# Substitutions in a minibinder against HxsD

The target is HxsD, a His-Xaa-Ser system protein from Paraburkholderia; the sequence used here may be a single domain of it.

Target sequence: MDKEFRIRLLLALQASLLGYVSANIRAVSCGVAGENITVQVVFDGPIAEEDKAAMEEVGSELASHFARELVEMQCIRTDVPQPLRNSTLELLVYQRRE

The binder is a helical miniprotein of 92 residues.

Starting sequence: SDRRQRIIEVANELYRQLRRDRGPGGLTEEEKAAFEKYFELKKEQGGRIPSEEVLQEFKRTLREVIAALRKNPELLSPEARAIIAELEALIS

Structure prediction before any mutation:
Amino acid sequence: MDKEFRIRLLLALQASLLGYVSANIRAVSCGVAGENITVQVVFDGPIAEEDKAAMEEVGSELASHFARELVEMQCIRTDVPQPLRNSTLELLVYQRRE
Amino acid sequence: SDRRQRIIEVANELYRQLRRDRGPGGLTEEEKAAFEKYFELKKEQGGRIPSEEVLQEFKRTLREVIAALRKNPELLSPEARAIIAELEALIS
Repeated sequence: MDKEFRIRLLLALQASLLGYVSANIRAVSCGVAGENITVQVVFDGPIAEEDKAAMEEVGSELASHFARELVEMQCIRTDVPQPLRNSTLELLVYQRRE
Repeated sequence: SDRRQRIIEVANELYRQLRRDRGPGGLTEEEKAAFEKYFELKKEQGGRIPSEEVLQEFKRTLREVIAALRKNPELLSPEARAIIAELEALIS
């Protein structure tokens, strides 16, 4: 992945998450394949409709930072004490203090 | 010649400006619905330069965005108003 693109993606995602990281989010990570940006948001406990709606808003802002790239937001449930190792993509942006 | 690309850039900038002005949950349901249509069109286009037919659909959708925003003009910052004016000129 191009270094400038990685920096741009991480800053855009950080900006898109402001005001949207709720207490039940354990981690946010992203990855890129071609022009596809995937963001994984790991929740502790049930994922409410409000959580999904909030992540759709995050995805829309992230997409607004890119002309060509497609953004997919994935909300996944991995409850404590299960480890995050198998639930994060290569670029970790947020990790909750457990 | 890349007016089509400029339309997308300005529409994206408008969305970001509104998010910064209003914070989480700050868009009305009508404004949200109009922007959702825009982002769905953008996603369907897959980064390709829009054909003329697709461009007219983008323009129609963005006119709906502007109309929704103007229903609450008191919520528009000077920065947002400037971006709306640029967008409206591009899609006229």

The site centres on a target helix bearing the acidic Glu56, Glu57 and Glu61, the small Ser60, Ala63 and Ser64, and His65. It also takes in the target's following loop and strand, Phe66 to Glu72, and its loop around Tyr20.

All structures and binding effects here are computed predictions, however plausible, and none has been measured. Each design is made from the current lead, the best design so far, and compared with it. Residues belong to the binder unless marked as the target's.

1. E36R replaces a helix 2 glutamate lying near the like charge of target Glu56, and S92Q changes the terminal residue, which has no steady target contact. The design is superior by the score and becomes the current lead. Arg36 rests against target Glu56 and forms a salt bridge with it. Turning repulsion into attraction is the likely reason, although S92Q is not tested separately.

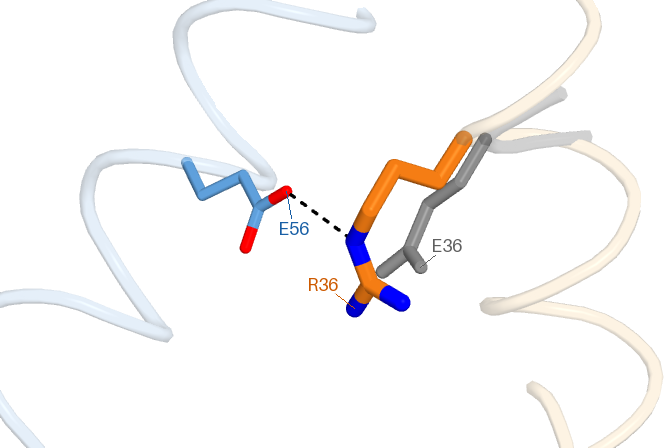
E36R beside target Glu56, with the old side chain in gray, the new one in orange and the target in blue. These views use one predicted model apiece and draw its polar contacts as dashes; the text follows the consensus of the predictions, so the two can differ.

2. Y15N shrinks a helix 1 residue that lies against target Ser60 and Glu61, while P50S alters a loop position off the interface. The pair is predicted to be beneficial and is carried forward. Asn15 contacts target Ser64. Elsewhere, Asn12 gains a hydrogen bond to the target Phe66 backbone, the Gly25 backbone bonds to target Tyr20, and Lys32 meets target Glu57, whose backbone Arg19 releases. Removing the bulky ring may let the binder settle differently, though the proline's removal could also contribute.

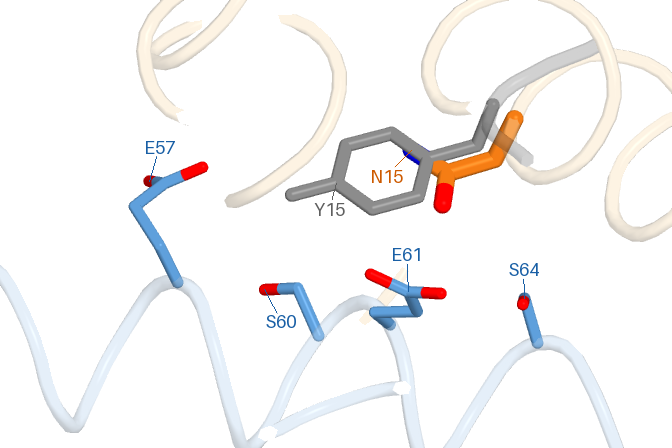
Y15N with target Glu57, Ser60, Glu61 and Ser64.

3. Q5L in helix 1 and L69A in helix 3 replace residues with no lasting contact to the target. By the score the result is superior, and both substitutions are kept. Leu5 only grazes target Ala67 and Ala69 stays off the interface, so the contacts do not explain the gain.

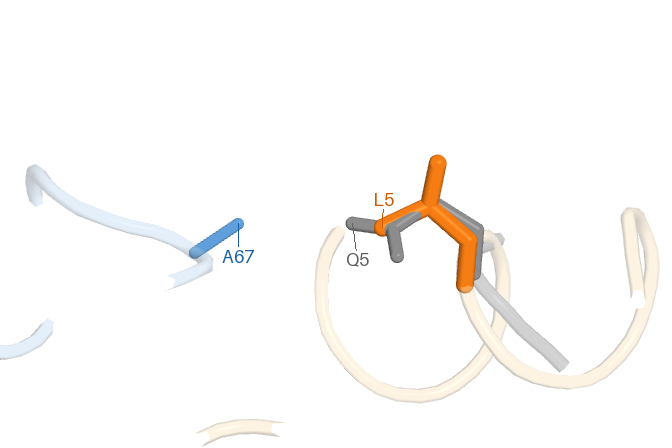
Q5L with target Ala67.

4. N12Q lengthens the helix 1 amide that touches target Ser64 and bonds to the target Phe66 backbone. F39S removes a helix 2 ring covering target Ser60, Ala63 and Ser64. Together they are predicted to be strongly deleterious, and the current lead stands. No reliable bound arrangement emerges. A misplaced amide, lost aromatic packing or both could be responsible.

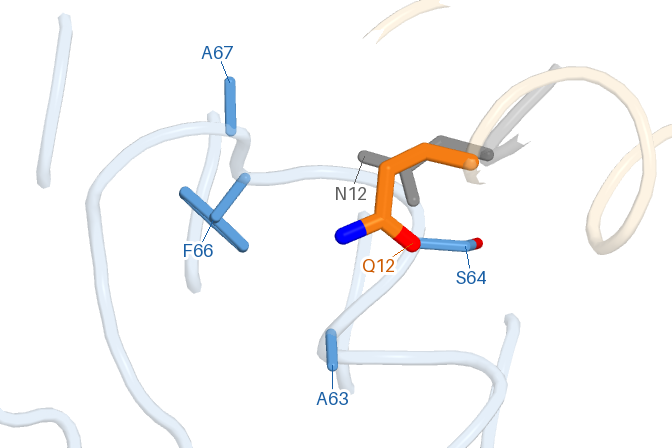
N12Q with target Ala63, Ser64, Phe66 and Ala67.

5. R36Q neutralizes the salt-bridge partner of target Glu56, and A69L restores the original leucine away from the interface. This design is far inferior by the score and is dropped. Gln36 makes no steady contact, and Arg19 trades a salt bridge with target Glu57 for contacts with target Leu18 and Tyr20. The loss fits a preference for positive charge at position 36, though A69L may share in it.

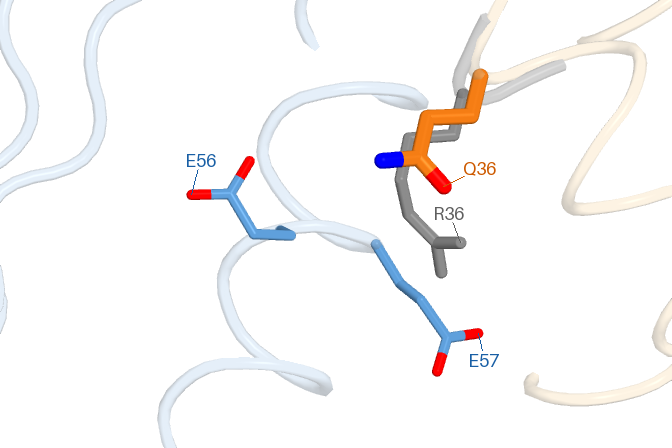
R36Q with target Glu56 and Glu57.

6. F39Y adds a hydroxyl to the ring lying over target Ser60, Ala63 and Ser64. This lone substitution is predicted to be beneficial and joins the current lead. Tyr39 confines its packing to target Ala63. Asn15 now hydrogen-bonds to the side chain and backbone of target Ser60, and Arg19 also bonds to that serine, while Lys42 loses its bond to the target Ala63 backbone and its packing against target Ala67. The ring probably shifts, opening the serine to polar partners.

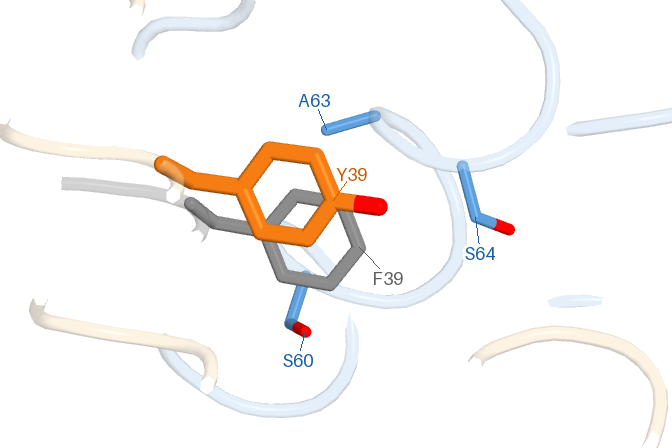
F39Y with target Ser60, Ala63 and Ser64.

7. N12S shortens the residue bonded to the target Phe66 backbone, and N15E puts an acid in place of the amide bonded to target Ser60. The score ranks this design far inferior, so neither is kept. Both new residues touch target Ser64 and Glu15 still bonds to the target Ser60 side chain, but their backbone bonds are gone. Pro24 and Gly25 also let go of target Gly19 and Tyr20. Serine may be too short, and glutamate may sit poorly on an acidic helix.

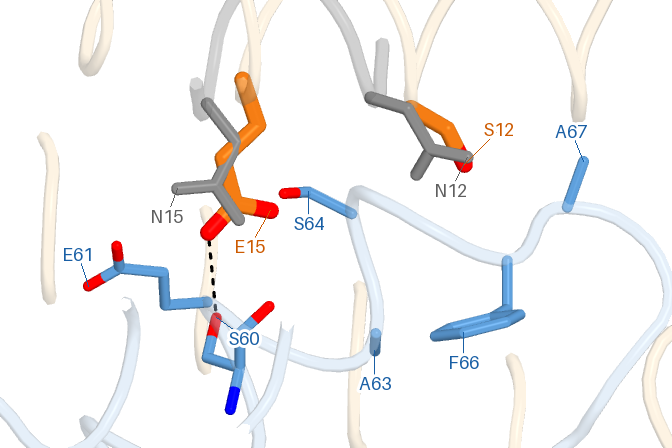
N15E and N12S with target Ser60, Glu61, Ser64 and Phe66.

8. G25F adds a ring to the loop glycine whose backbone bonds to target Tyr20, and R36Y replaces the arginine paired with target Glu56. The combination is predicted to be deleterious and is set aside. Phe25 finds no stable partner, Tyr36 only brushes target Glu56, and Pro24 leaves target Gly19. Either the missing charge or a disturbed loop could account for this, since glycine allows backbone shapes that larger residues resist.

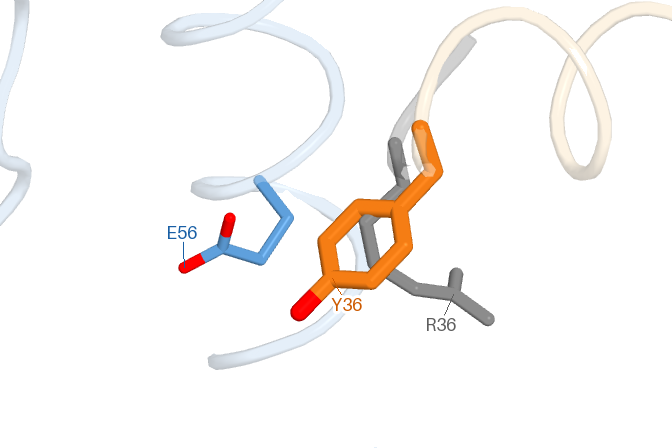
R36Y with target Glu56.

9. N12T and N15E replace the asparagines that bond to target Phe66 and Ser60, respectively. The design is inferior by the score and is not adopted. Both residues still touch target Ser64, but those hydrogen bonds are lost. Thr12 also contacts target Ala67, Glu9 pairs with target Arg68, and Arg16 rearranges on target Ser64 and His65. Only position 12 differs from design 7, so the milder loss may reflect threonine's extra packing.

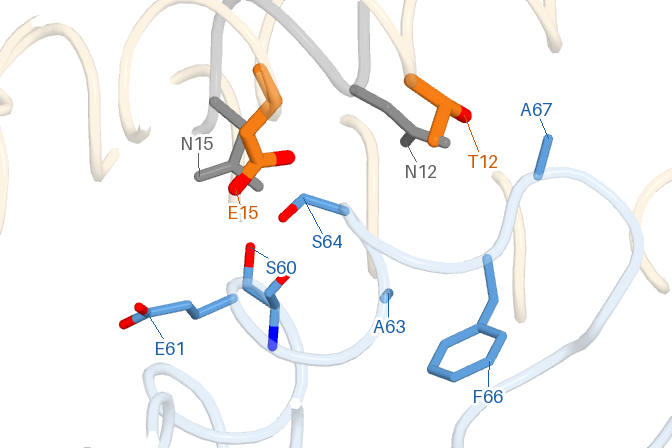
N12T and N15E with target Ser60, Ser64, Phe66 and Ala67.

10. R19K changes a helix 1 arginine that forms a salt bridge with target Glu57, bonds to target Ser60 and leans on target Glu61. The substitution is predicted to be strongly deleterious and is rejected. Lys19 engages only target Glu61, by packing and a salt bridge. Charge alone seems insufficient: arginine's broad guanidinium group can span partners that lysine's amine does not reach together.

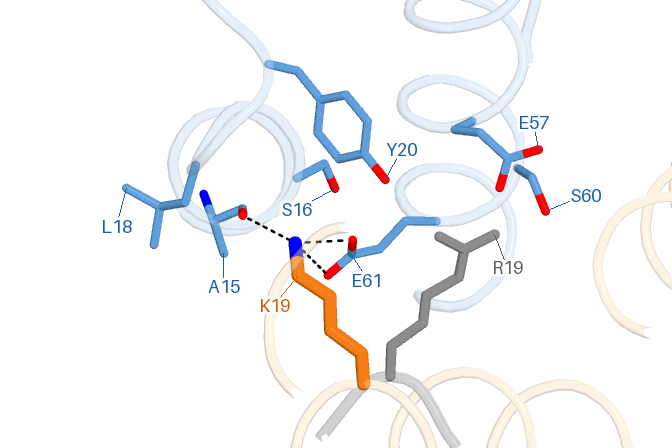
R19K with target Tyr20, Glu57, Ser60 and Glu61.

11. N12L swaps the amide bonded to the target Phe66 backbone for a hydrophobic group, and R48K changes a loop arginine near the like-charged target Arg68. By the score this is far inferior, leaving the current lead in place. The binder cannot be placed with confidence. Leucine's side chain cannot form hydrogen bonds, a plausible cause, but the effect of R48K is not separated.

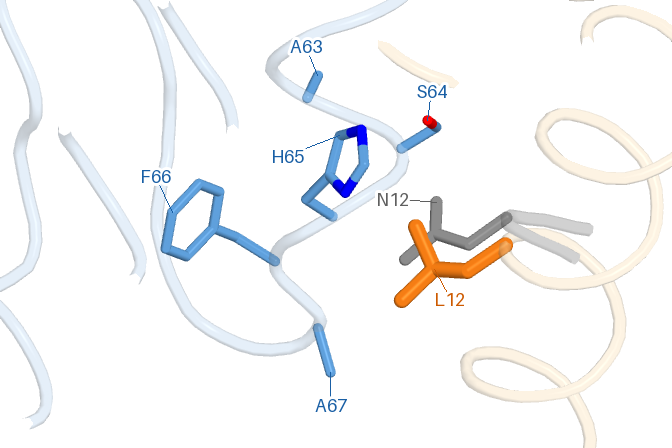
N12L with target Ala63 through Ala67.

12. Y39F takes the hydroxyl off the ring touching target Ala63, and S50A changes a loop residue without a target partner. The predicted effect is deleterious, so Tyr39 and Ser50 stay. Phe39 spreads back over target Ser60 and Ser64, and Lys42 regains its bond to the target Ala63 backbone, while Asn15 and Arg19 lose their bonds to target Ser60. This reversal supports the reading of design 6.

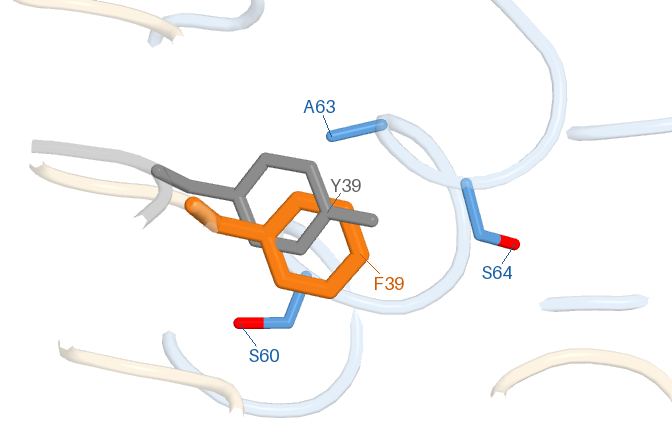
Y39F with target Ser60, Ala63 and Ser64.

13. L5E puts a charge where leucine skims target Ala67, and V54A trims a helix 3 residue outside the interface. The pair is predicted to be neutral, and the current lead is retained. Neither new residue holds a target contact, which suggests that the light touch of Leu5 matters little.

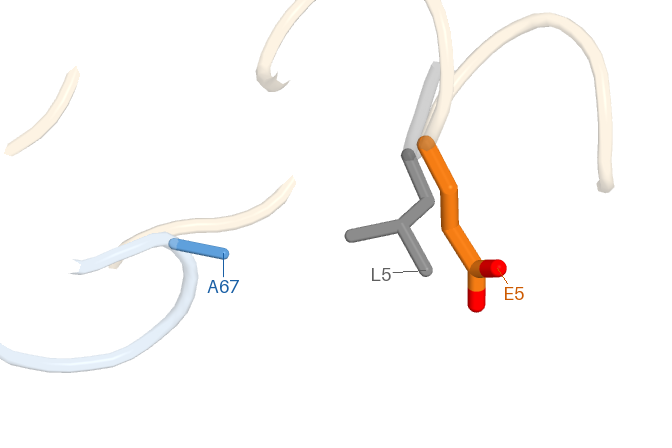
L5E with target Ala67.

14. R19Y replaces the arginine spanning target Glu57, Ser60 and Glu61, while R48E reverses the positive charge near target Arg68. The design proves far inferior by the score and is discarded. Tyr19 touches target Glu61 and bonds to the target Glu57 backbone, and salt bridges form from Glu48 to target Arg68 and from Lys32 to target Glu57. However, Pro24 leaves target Gly19 and Lys42 releases the target Glu69 backbone. Losing Arg19 probably outweighs the new charge pairs.

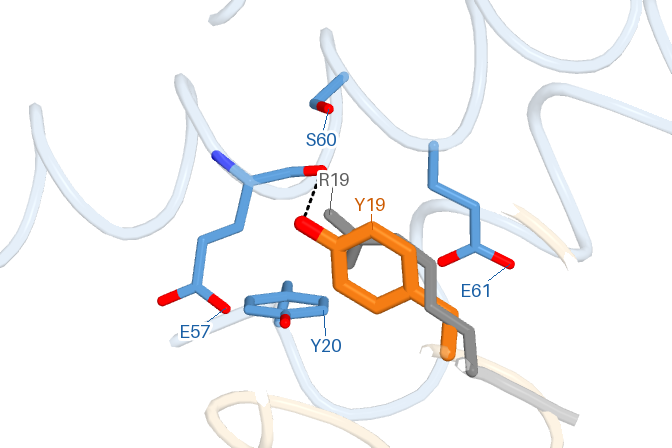
R19Y with target Tyr20, Glu57, Ser60 and Glu61.

15. E9Q in helix 1 and L27A in a loop alter residues in marginal contact with target Ala67 and Glu57, respectively. They are predicted to be strongly deleterious and are not kept. Neither replacement touches the target steadily. Such small contact changes do not explain so large a loss; an effect on the binder's own shape is possible.

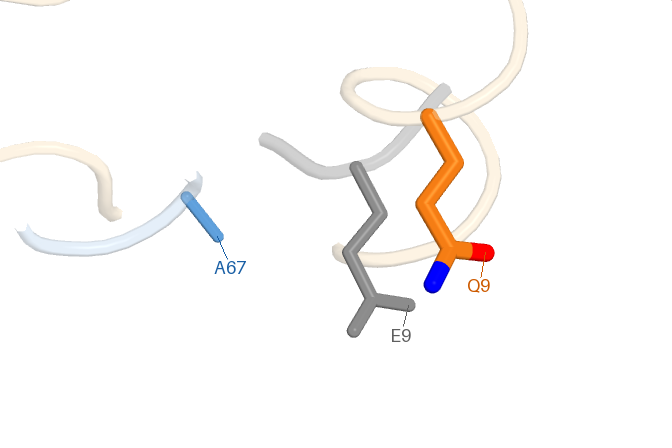
E9Q with target Ala67.

16. R19M removes the charged group that engages target Glu57 and Ser60, and K32E reverses the charge of a helix 2 lysine resting on target Glu57. The result is far inferior by the score, and the current lead holds. No trustworthy complex is modelled. Removing positive charges while adding an acid probably sets the binder against the target's acidic patch.

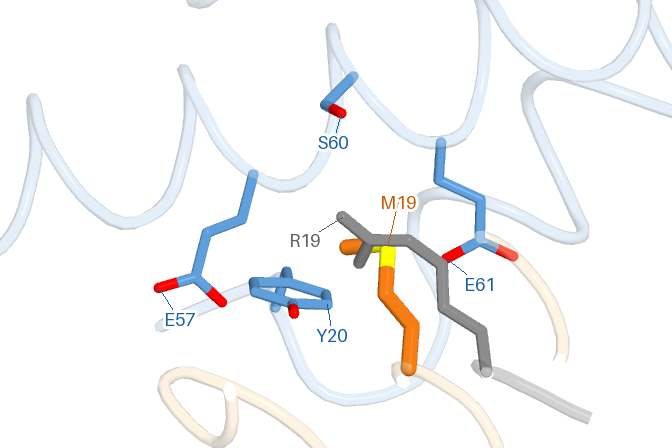
R19M with target Tyr20, Glu57, Ser60 and Glu61.

17. L5I reshapes the leucine grazing target Ala67, and N15M replaces the amide bonded to target Ser60 with a nonpolar chain. Predicted to be strongly deleterious, the pair is dropped. Ile5 has no steady contact, and Met15 lies on target Ser60 and Ser64 without hydrogen bonds. Arg19 moves from target Glu57 and Ser60 to bond with target Glu61 and the target Ala15 backbone. Methionine likely disrupts the polar network around the serine.

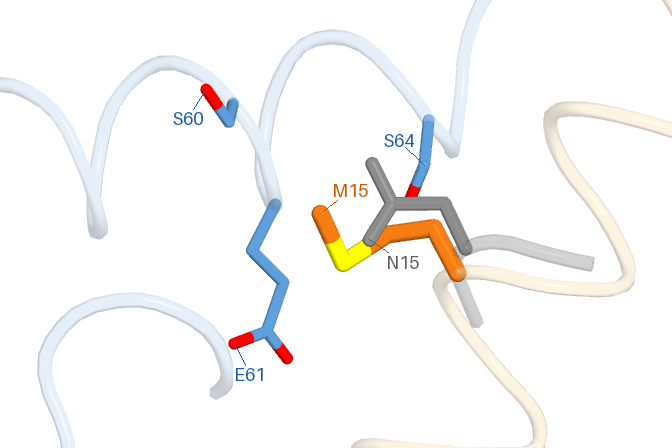
N15M with target Ser60, Glu61 and Ser64.

18. R16Y changes a helix 1 arginine that bonds to the target Ser64 backbone and lies against target Ser64 and His65. Y39T removes the ring on target Ala63. The score places this design far below the current lead, which is unchanged. Its binding mode is too uncertain to read, but weakening the contacts of helices 1 and 2 at once is a plausible cause.

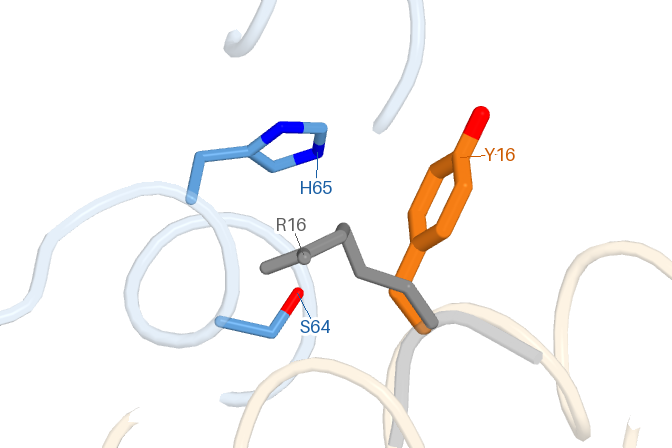
R16Y with target Ser64 and His65.

19. R16Y, at the arginine on target Ser64 and His65, is now paired with F35Y, at a helix 2 ring just reaching target Ser60. This combination is predicted to be strongly deleterious and is not taken up. Tyr16 keeps contact with target His65 but loses target Ser64, while Tyr35 remains as marginal as its predecessor. That points to the loss of Arg16, although no design tests it alone.

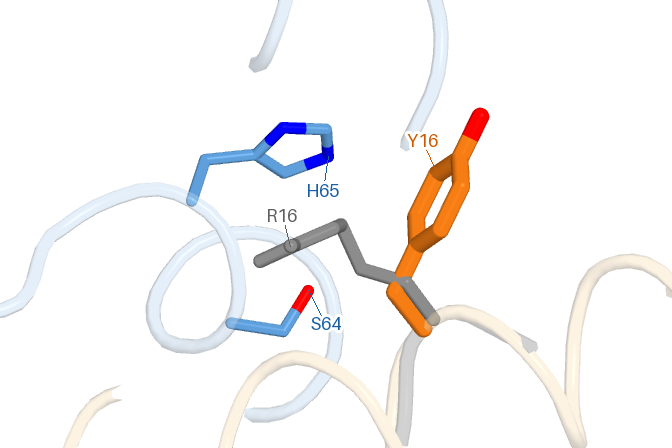
R16Y with target Ser64 and His65.

The best overall is design 6, which carries Q5L, Y15N, E36R, F39Y, P50S, L69A and S92Q. It is far superior to the start by the score, and its interface is predicted with confidence.

Final sequence: SDRRLRIIEVANELNRQLRRDRGPGGLTEEEKAAFRKYYELKKEQGGRISSEEVLQEFKRTLREVIAAARKNPELLSPEARAIIAELEALIQ

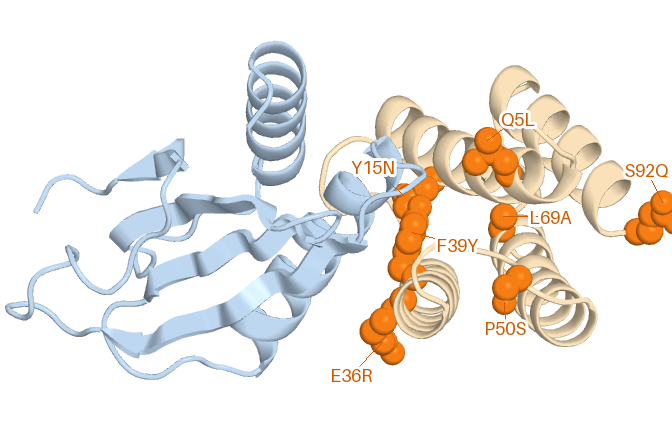
The whole final complex, with the target in pale blue, the binder in pale orange and side chains that differ from the start as orange spheres.

The predictions favor a binder that meets this target with precisely placed polar groups. On helix 1, Asn12 bonds to the target Phe66 backbone, Asn15 to target Ser60, and Arg16 to the target Ser64 backbone. The acidic patch favors arginines: Arg19 for target Glu57 and Ser60, where even lysine falls far short, and probably Arg36 for target Glu56.

At position 39, tyrosine on target Ala63 is preferred to phenylalanine, apparently because it leaves target Ser60 free for hydrogen bonding. Around the edges of the modelled interface, Pro24 and Gly25 meet target Gly19 and Tyr20, Ile8 touches target Ala67, Lys42 bonds to the backbone of target Phe66, Ala67 and Glu69, and Lys43 pairs with target Glu72.

The predictions disfavor acids facing the target's acidic helix, replacing Asn12 or Asn15, exchanging the arginines at 16, 19 or 36, and small residues at 39. Most of this evidence comes from paired substitutions, so the preferences for Arg19 and Tyr39, each tested alone, are the best supported.